# Minibinder design against an NADPH-dependent FMN reductase

The target was an NADPH-dependent FMN reductase from Coriobacteriales.

Target sequence: MEKKNVLIVCGTLRKNGYNLQLANVIKQLIGKRADVSYLDYSELPPMNQDLESPEPASVAAVRGAVRAADGIWFVTPQYNASFPGHIKNLIDWLSRPLPGQGRGSVVITGRKVTVSGAGGRTATTEMRRELGSLLAFVGADVMSEPETGIALSGGSWQTGKLKLSDDDRSALSDQVDAFLEFIA

Starting binder sequence: SELSEEEIEKYKKLLAELAEKGYSLDEAYGIYSQQLDFVAEEHPEVAMELAKAFLEKLKKAKKAGKKKQ

Predicted complex (target, then binder):
């Protein structure tokens, strides 16, 4: 029996950021139930149709990772009541057909996705809503419930380490269980 | 860090006012979350510096209240 592949897309690539720490917790909760990989999209150029052909190597690599994934889990901070600009750029590239091909080549269409985030007082509620709407618009299959946002606490602020309550861990575990069934 | 010393001192002053009013660290970050969401995720060492400065101000405000009794 072949394991499913869950691709984590982190909204920041900073080594010690809270959302990378959250992504690591999600990977741990998934455990042996699926293979987990992290998307490297750090070399994507800003979306520009002049760059679509020939396909840049960084774009081809990102499209390959998305095509191979059974599920994609976005884990992102909230900036300005929304998601980071790097995520918008990624999705702009993923929403384009391959050079010389029609809409059927769009790699994000039909992909099963979910969203989490760690941030301030609203627990990334606005980011998760905005990103979910964008993903649905470009044709992804969004599991919007259950969905987990984490409101960072003083323990996290003082140490630079993500602190999760029992309720946070339970909500994350529920989201993992649901997402693994969603992509089955 | 990409934050200037001037920006860091600005945030310290804003948070110090909340410490003097008795807000918790979580409440203070929440009030300024639009500004501090970037700092927390992209500059955790600065966020830690701000948290430490806030807590020191809160301790001093509580000690000053005790001395006046």
């Amino acid at each position: 029996m072949e394991k499913k592949n869950v691709l984590i897309v982190c909204g920041t690539l900073r080594k010690n950021g809270y959302n990378l720490q959250l992504a690591n917790v999600i990977k741990q909760l998934i455990g042996k139930r699926a293979d987990v990989s992290y998307l490297d999209y750090s070399e994507l150029p800003p979306m520009n149709q002049d760059l679509e052909s020939p396909e840049p190597a960084s774009v081809a690599a990102v499209r390959g990772a998305v095509r191979a994934a059974d599920g994609i889990w976005f884990v992102t901070p909230q900036y300005n009541a929304s998601f980071p600009g790097h995520i918008k750029n990624l999705i702009d590239w993923l929403s384009r057909p391959l050079p010389g091909q029609g809409r059927g080549s769009v790699v994000i269409t039909g992909r099963k996705v979910t969203v989490s985030g760690a941030g301030g007082r609203t627990a990334t509620t606005e980011m998760r809503r905005e990103l979910g709407s964008l993903l649905a618009f470009v044709g992804a299959d969004v599991m919007s419930e259950p969905e987990t946002g984490i409101a960072l606490s003083g323990g996290s602020w003082q140490t630079g380490k993500l602190k999760l309550s029992d309720d946070d861990r339970s909500a994350l575990s529920d989201q993992v269980d649901a997402f693994l069934e969603f992509i089955a | 860090s990409e934050l200037s010393e001037e920006e860091i001192e600005k945030y310290k002053k804003l948070l110090a006012e909340l410490a003097e009013k008795g807000y918790s660290l979580d409440e203070a970050y929440g009030i300024y979350s639009q500004q501090l969401d970037f700092v927390a995720e992209e500059h955790p060492e600065v966020a830690m510096e701000l948290a430490k400065a806030f807590l020191e101000k809160l301790k001093k405000a509580k000690k000053a209240g005790k001395k006046k009794q």

All structures and effects described here came from comparing computed models, and none was measured.

1. With L25P and F38Y, the predicted hold of the binder on the target loosened. In the binder's second helix, Leu25 had rested against target Trp157 and Gln158, which proline only grazed. Tyr38, in the same helix, kept the contact with target Tyr79 but lost Asn80. Proline offers less nonpolar surface than leucine and can strain a helix, so it was a plausible cause, though the changes were not separated. The starting design remained the running best.

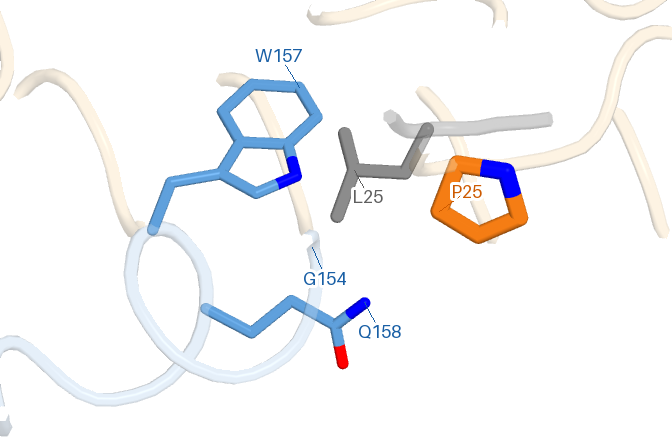
L25P beside target Gly154, Trp157 and Gln158, with the old side chain gray, the new one orange and target residues blue. Each close-up shows one of several predicted models, with close polar atoms joined by dashes; the text goes by what most predictions agree on, which may be fewer bonds.

2. Computed for F38R and A40M: much tighter binding to the target. Both lay in the second helix. Ala40 had touched target Trp157, and the longer methionine reached Tyr18 as well, probably filling space between the aromatic rings. Arg38 lay against target Tyr79, without the Asn80 contact that phenylalanine had made. Elsewhere, binder Leu15 met target Trp157, and binder Tyr29 met target Leu152 and Ser153. This mutant became the running best, with both changes carried forward.

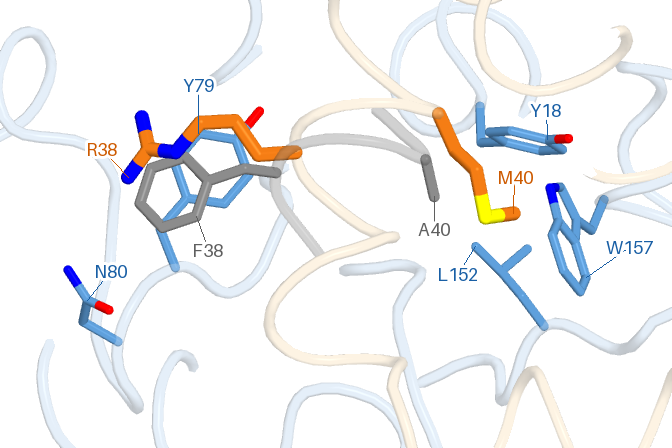
A40M and F38R with target Tyr18, Tyr79, Asn80, Leu152 and Trp157.

3. Grafting Q34D and M48Q onto the running best loosened its predicted grip on the target. Position 34, in the second helix, made no lasting target contact as either residue. In the third helix, Met48 had lain along target Thr159 and Gly160. Glutamine left Gly160 and hydrogen-bonded to the backbone of Gln158 and Thr159. Such bonds replace bonds to water and may gain little, but the contacts did not establish which change was costly. Neither was kept.

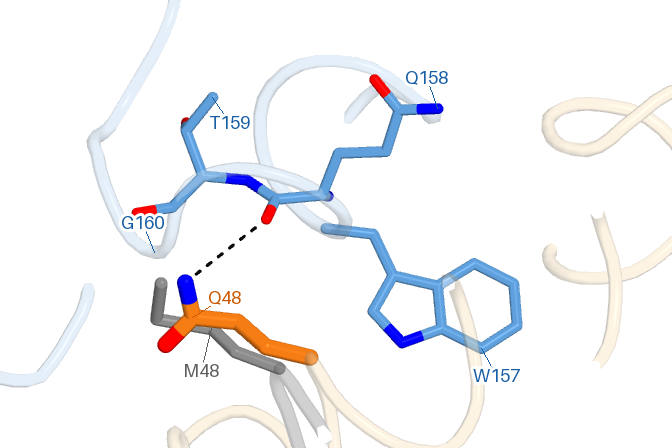
M48Q near target Trp157, Gln158, Thr159 and Gly160.

4. According to the prediction, S33D and E41N made the binder far worse at holding the target. Glu41, in the second helix, had reached in among target Thr12, Gly17, Asn19 and Pro77, hydrogen-bonding to the backbone of Tyr18 and Asn19. Backbone amides at the start of a helix suit a carboxylate well. The shorter, neutral asparagine retained only a bond to Asn19 and contact with Pro77. Asp33 formed a salt bridge with target Arg121, which serine had hardly reached, but this apparently could not offset the loss. The mutant was dropped.

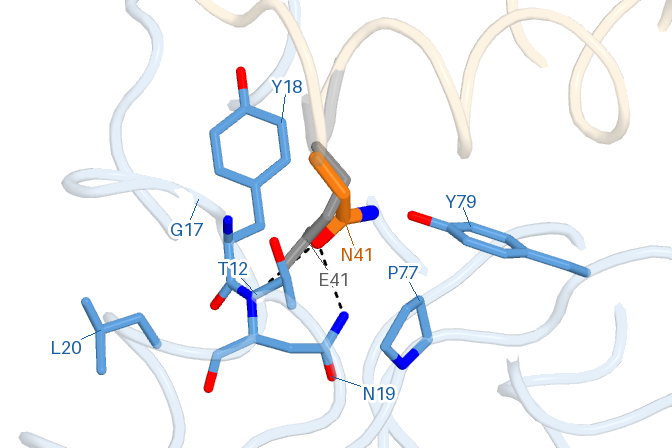
E41N among target Thr12, Gly17, Tyr18, Asn19, Pro77 and Tyr79.

5. L15F with L55H was likely a major setback. Leu15 in the first helix had touched target Trp157, and Leu55 in the third had touched target Gln158. Neither replacement kept a steady target contact. Binder Leu25 also lost Trp157, and binder Tyr29 lost target Leu152 and Ser153. The rigid rings may have disturbed the way the binder's helices fitted together around the tryptophan. Both leucines were retained.

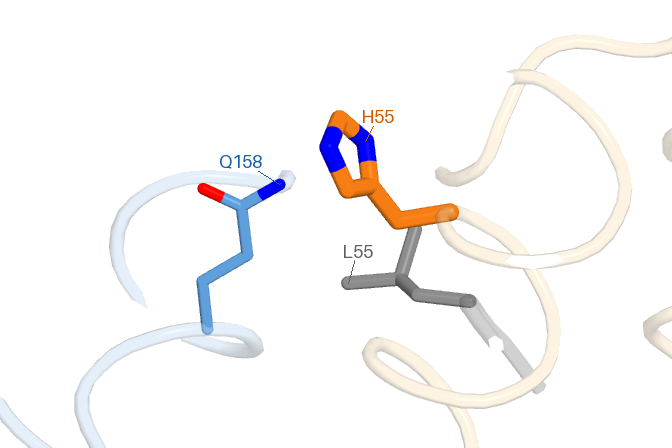
L55H near target Gln158.

6. With M48Q and K60E, the modelled hold on the target was essentially unchanged. Gln48 again replaced methionine's contacts along target Thr159 and Gly160 with polar bonding, this time to the Thr159 backbone alone. Position 60, later in the third helix, stayed clear of the target with either charge. Glutamine at 48 therefore seemed tolerable in this pairing, without an evident advantage. The running best stood.

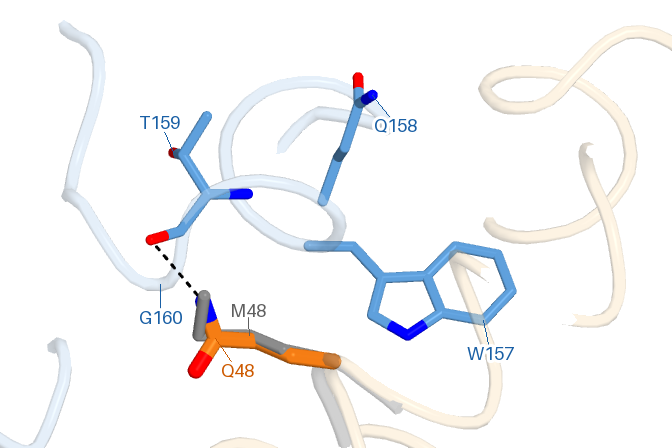
M48Q alongside target Trp157, Gln158, Thr159 and Gly160.

7. Computed for L25Y and Y29F: much weaker binding to the target. The mutant could not be placed reliably, so its contacts were unknown. In the running best, Leu25 fitted against target Gly154, Trp157 and Gln158, while Tyr29, a helical turn away, lay against Gly120, Leu152, Ser153 and Trp157. Crowding at 25, loss of the hydroxyl at 29, or both could have been responsible. The changes were discarded.

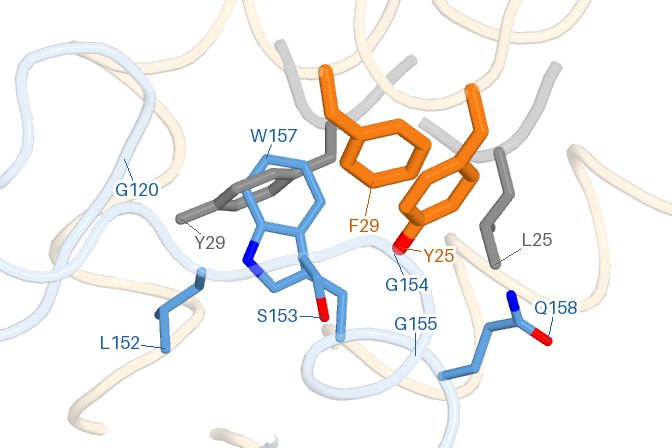
L25Y and Y29F with target Gly120, Leu152, Ser153, Gly154, Trp157 and Gln158.

8. Grafting S1M and R38F onto the running best greatly loosened its predicted grip. The binder's first residue only brushed target Arg14, whether serine or methionine. The restored Phe38 touched target Tyr79 as arginine had, but neighboring binder Asp37 lost its contact with target Gly119 and its hydrogen bond to the Gly120 backbone. This suggested that Arg38 helped to position Asp37 and had contributed to the gain in mutant 2, although S1M could not be excluded as a cause. Neither change was kept.

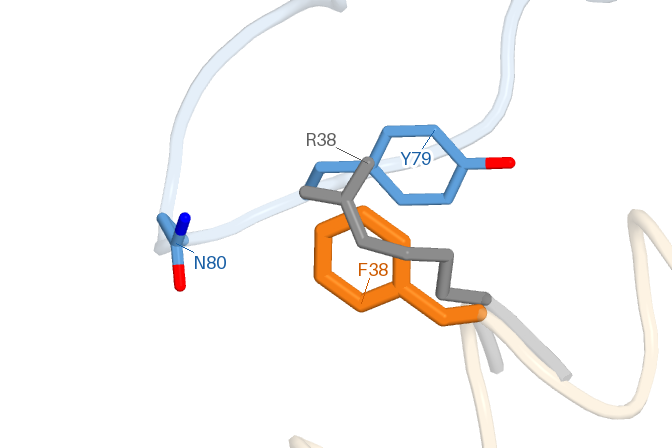
R38F beside target Tyr79 and Asn80.

9. According to the prediction, I8L and M48K made the binder worse at holding the target. Position 8, in the first helix, had no steady target contact before or after. Lys48 lay along target Thr159 and Gly160 much as methionine had, but brought a positive charge with no evident partner. Binder Tyr29 lost target Ser153, and binder Asp37 lost target Gly119. Either the charge or altered packing within the binder might have been to blame. The mutant was set aside.

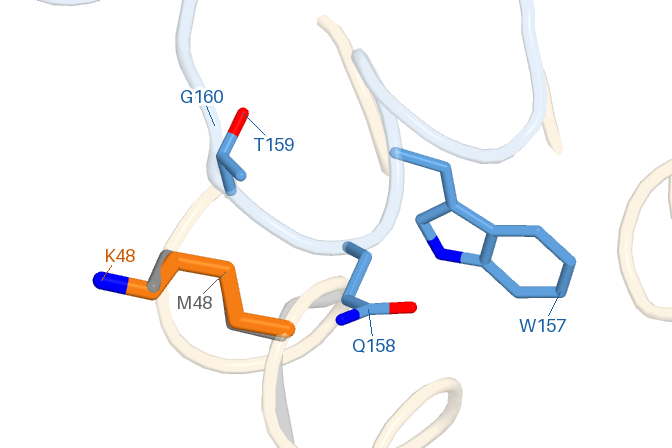
M48K near target Trp157, Gln158, Thr159 and Gly160.

10. L36M with M40L was predicted to be a large setback. Both second-helix positions kept their partners: target Trp157 for 36, and Tyr18 and Trp157 for 40. However, binder Leu15 lost Trp157 and binder Tyr29 lost target Leu152 and Ser153, contacts that had appeared in mutant 2. Exchanging branched and unbranched side chains probably altered the fit around the tryptophan, even though all were hydrophobic. Leu36 and Met40 stayed.

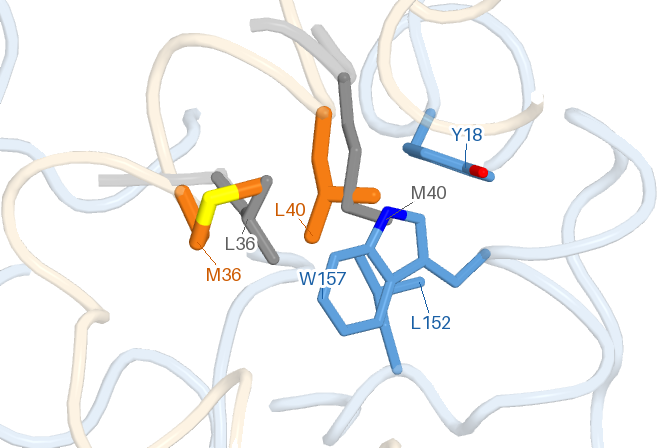
M40L and L36M with target Tyr18, Leu152 and Trp157.

11. With Y29P and A47P, the predicted hold loosened sharply, and the model found no dependable binding position. Tyr29 had covered target Gly120, Leu152, Ser153 and Trp157, and the backbone of Ala47, in the third helix, had hydrogen-bonded to Trp157. Proline lacks both an aromatic ring and an amide hydrogen, so the changes may have removed a broad contact and distorted the helices as well. Neither was carried forward.

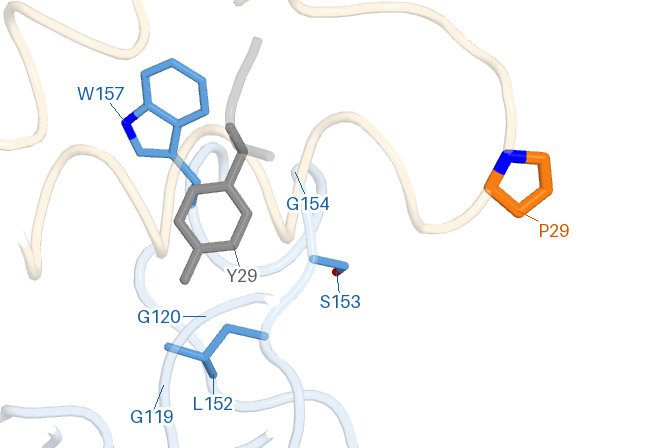
Y29P laid onto the earlier design's pose, near target Gly120, Leu152, Ser153 and Trp157.

12. Computed for E2I and L25F: far weaker binding to the target, again with an uncertain placement. Glu2, in the binder's opening loop, had made no steady target contact, whereas Leu25 had sat against target Gly154, Trp157 and Gln158. Together with mutant 7, this suggested that an aromatic ring was too bulky at 25, although each ring had arrived with another change. The running best was retained.

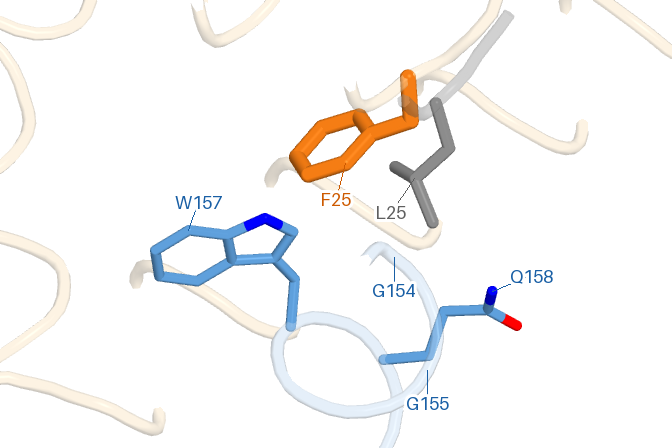
L25F beside target Gly154, Gly155, Trp157 and Gln158.

13. Grafting L25S and D26E onto the running best loosened its computed grip considerably. Ser25 hydrogen-bonded to target Trp157 and Gln158 in place of leucine's nonpolar contacts. Glu26 preserved aspartate's bond to the target's Gly154 backbone and also touched Ser153. Since position 26 lost nothing visible, the small, polar serine was the likelier cause. With the proline and aromatic mutants, this pointed to a need for leucine's size and shape at 25. Both changes were dropped.

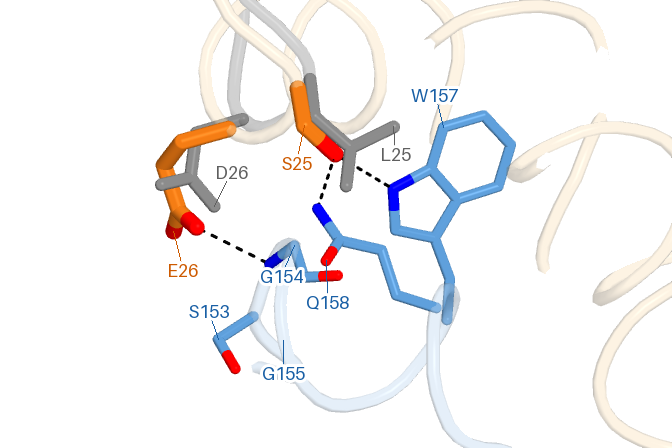
L25S and D26E with target Ser153, Gly154, Trp157 and Gln158.

14. According to the prediction, Y11L and Q34D made the binder better at holding the target. Neither position 11 in the first helix nor 34 in the second touched the target steadily, before or after. The new contact was a hydrogen bond from binder Tyr29 to the target's Gly120 backbone, so the effect was presumably indirect. Q34D had also been present in the weaker mutant 3, and neither change could be credited alone. This mutant became the running best.

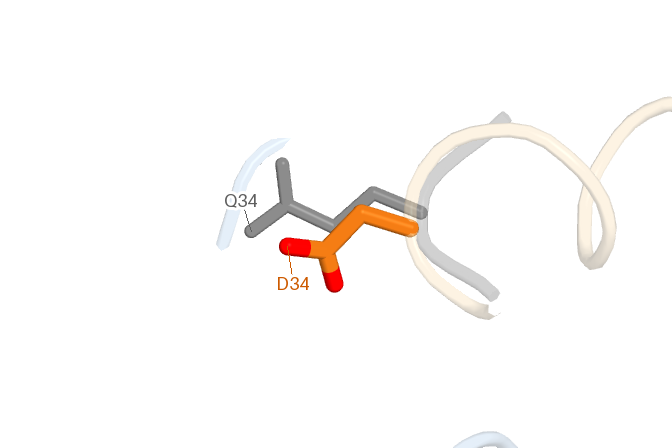
Q34D, with no target residue close enough to be drawn.

15. L15M with G30D was likely a severe setback. Met15 touched target Trp157 as leucine had. Asp30, in the second helix, kept glycine's backbone hydrogen bond to target Arg121 and added side-chain contact with it, though no salt bridge. The contacts did not explain the result, and the changes were not kept.

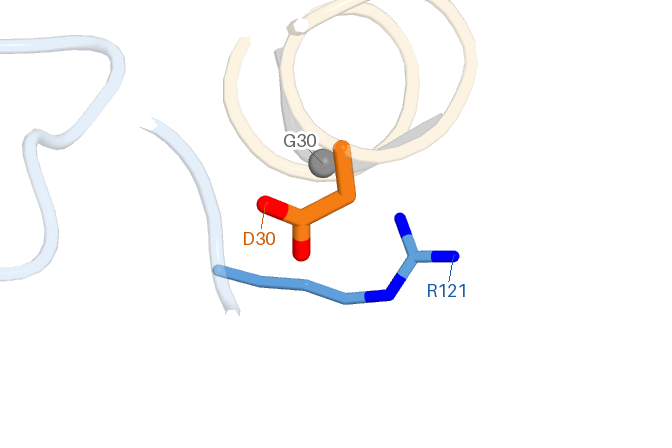
G30D beside target Arg121.

The best design overall was mutant 14, which carried Y11L, Q34D, F38R and A40M. Its interface was modelled with confidence, and it was predicted to bind much more tightly than the starting design.

Final binder sequence: SELSEEEIEKLKKLLAELAEKGYSLDEAYGIYSDQLDRVMEEHPEVAMELAKAFLEKLKKAKKAGKKKQ

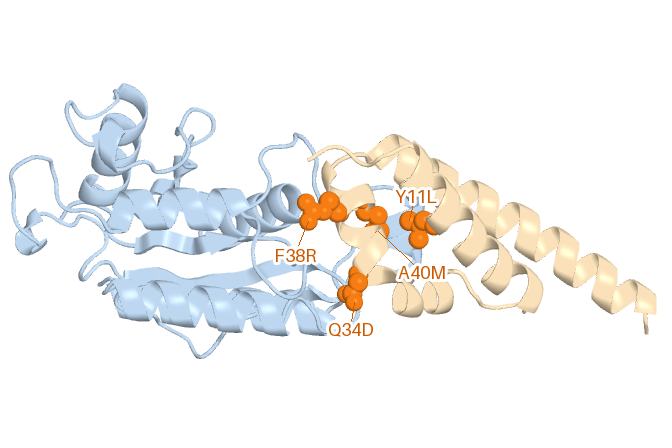
The whole final complex, with the target pale blue, the binder pale orange and the side chains that differ from the start as orange spheres.

The predictions favored a closely fitted, largely nonpolar surround for target Trp157, supplied by binder Leu15, Leu25, Tyr29, Leu36, Met40 and Ala51. They preferred leucine at 25, tyrosine at 29 to reach the target's Gly120 backbone, and methionine at 40 to span target Tyr18 and Trp157. Binder Leu55 covered target Gln158, and Met48 lay on target Thr159, where glutamine also appeared tolerable.

On the polar side, they favored glutamate at 41, long enough to reach the backbone of target Tyr18 and Asn19, and arginine at 38 against target Tyr79. The favored design also kept hydrogen bonds from binder Asp26 to target Gly154, Asp37 to Gly120, Glu42 to Arg14 and Tyr79, and the Gly30 backbone to Arg121.

Because changes came in pairs, the things to avoid were inferred: prolines in the contacting helices, rings at 15, 25 or 55, a small polar residue at 25, and a shorter, neutral one at 41. Adding an aspartate beside target Arg121 never accompanied a predicted gain, and even swaps between leucine and methionine around Trp157 appeared only in mutants predicted to be much weaker.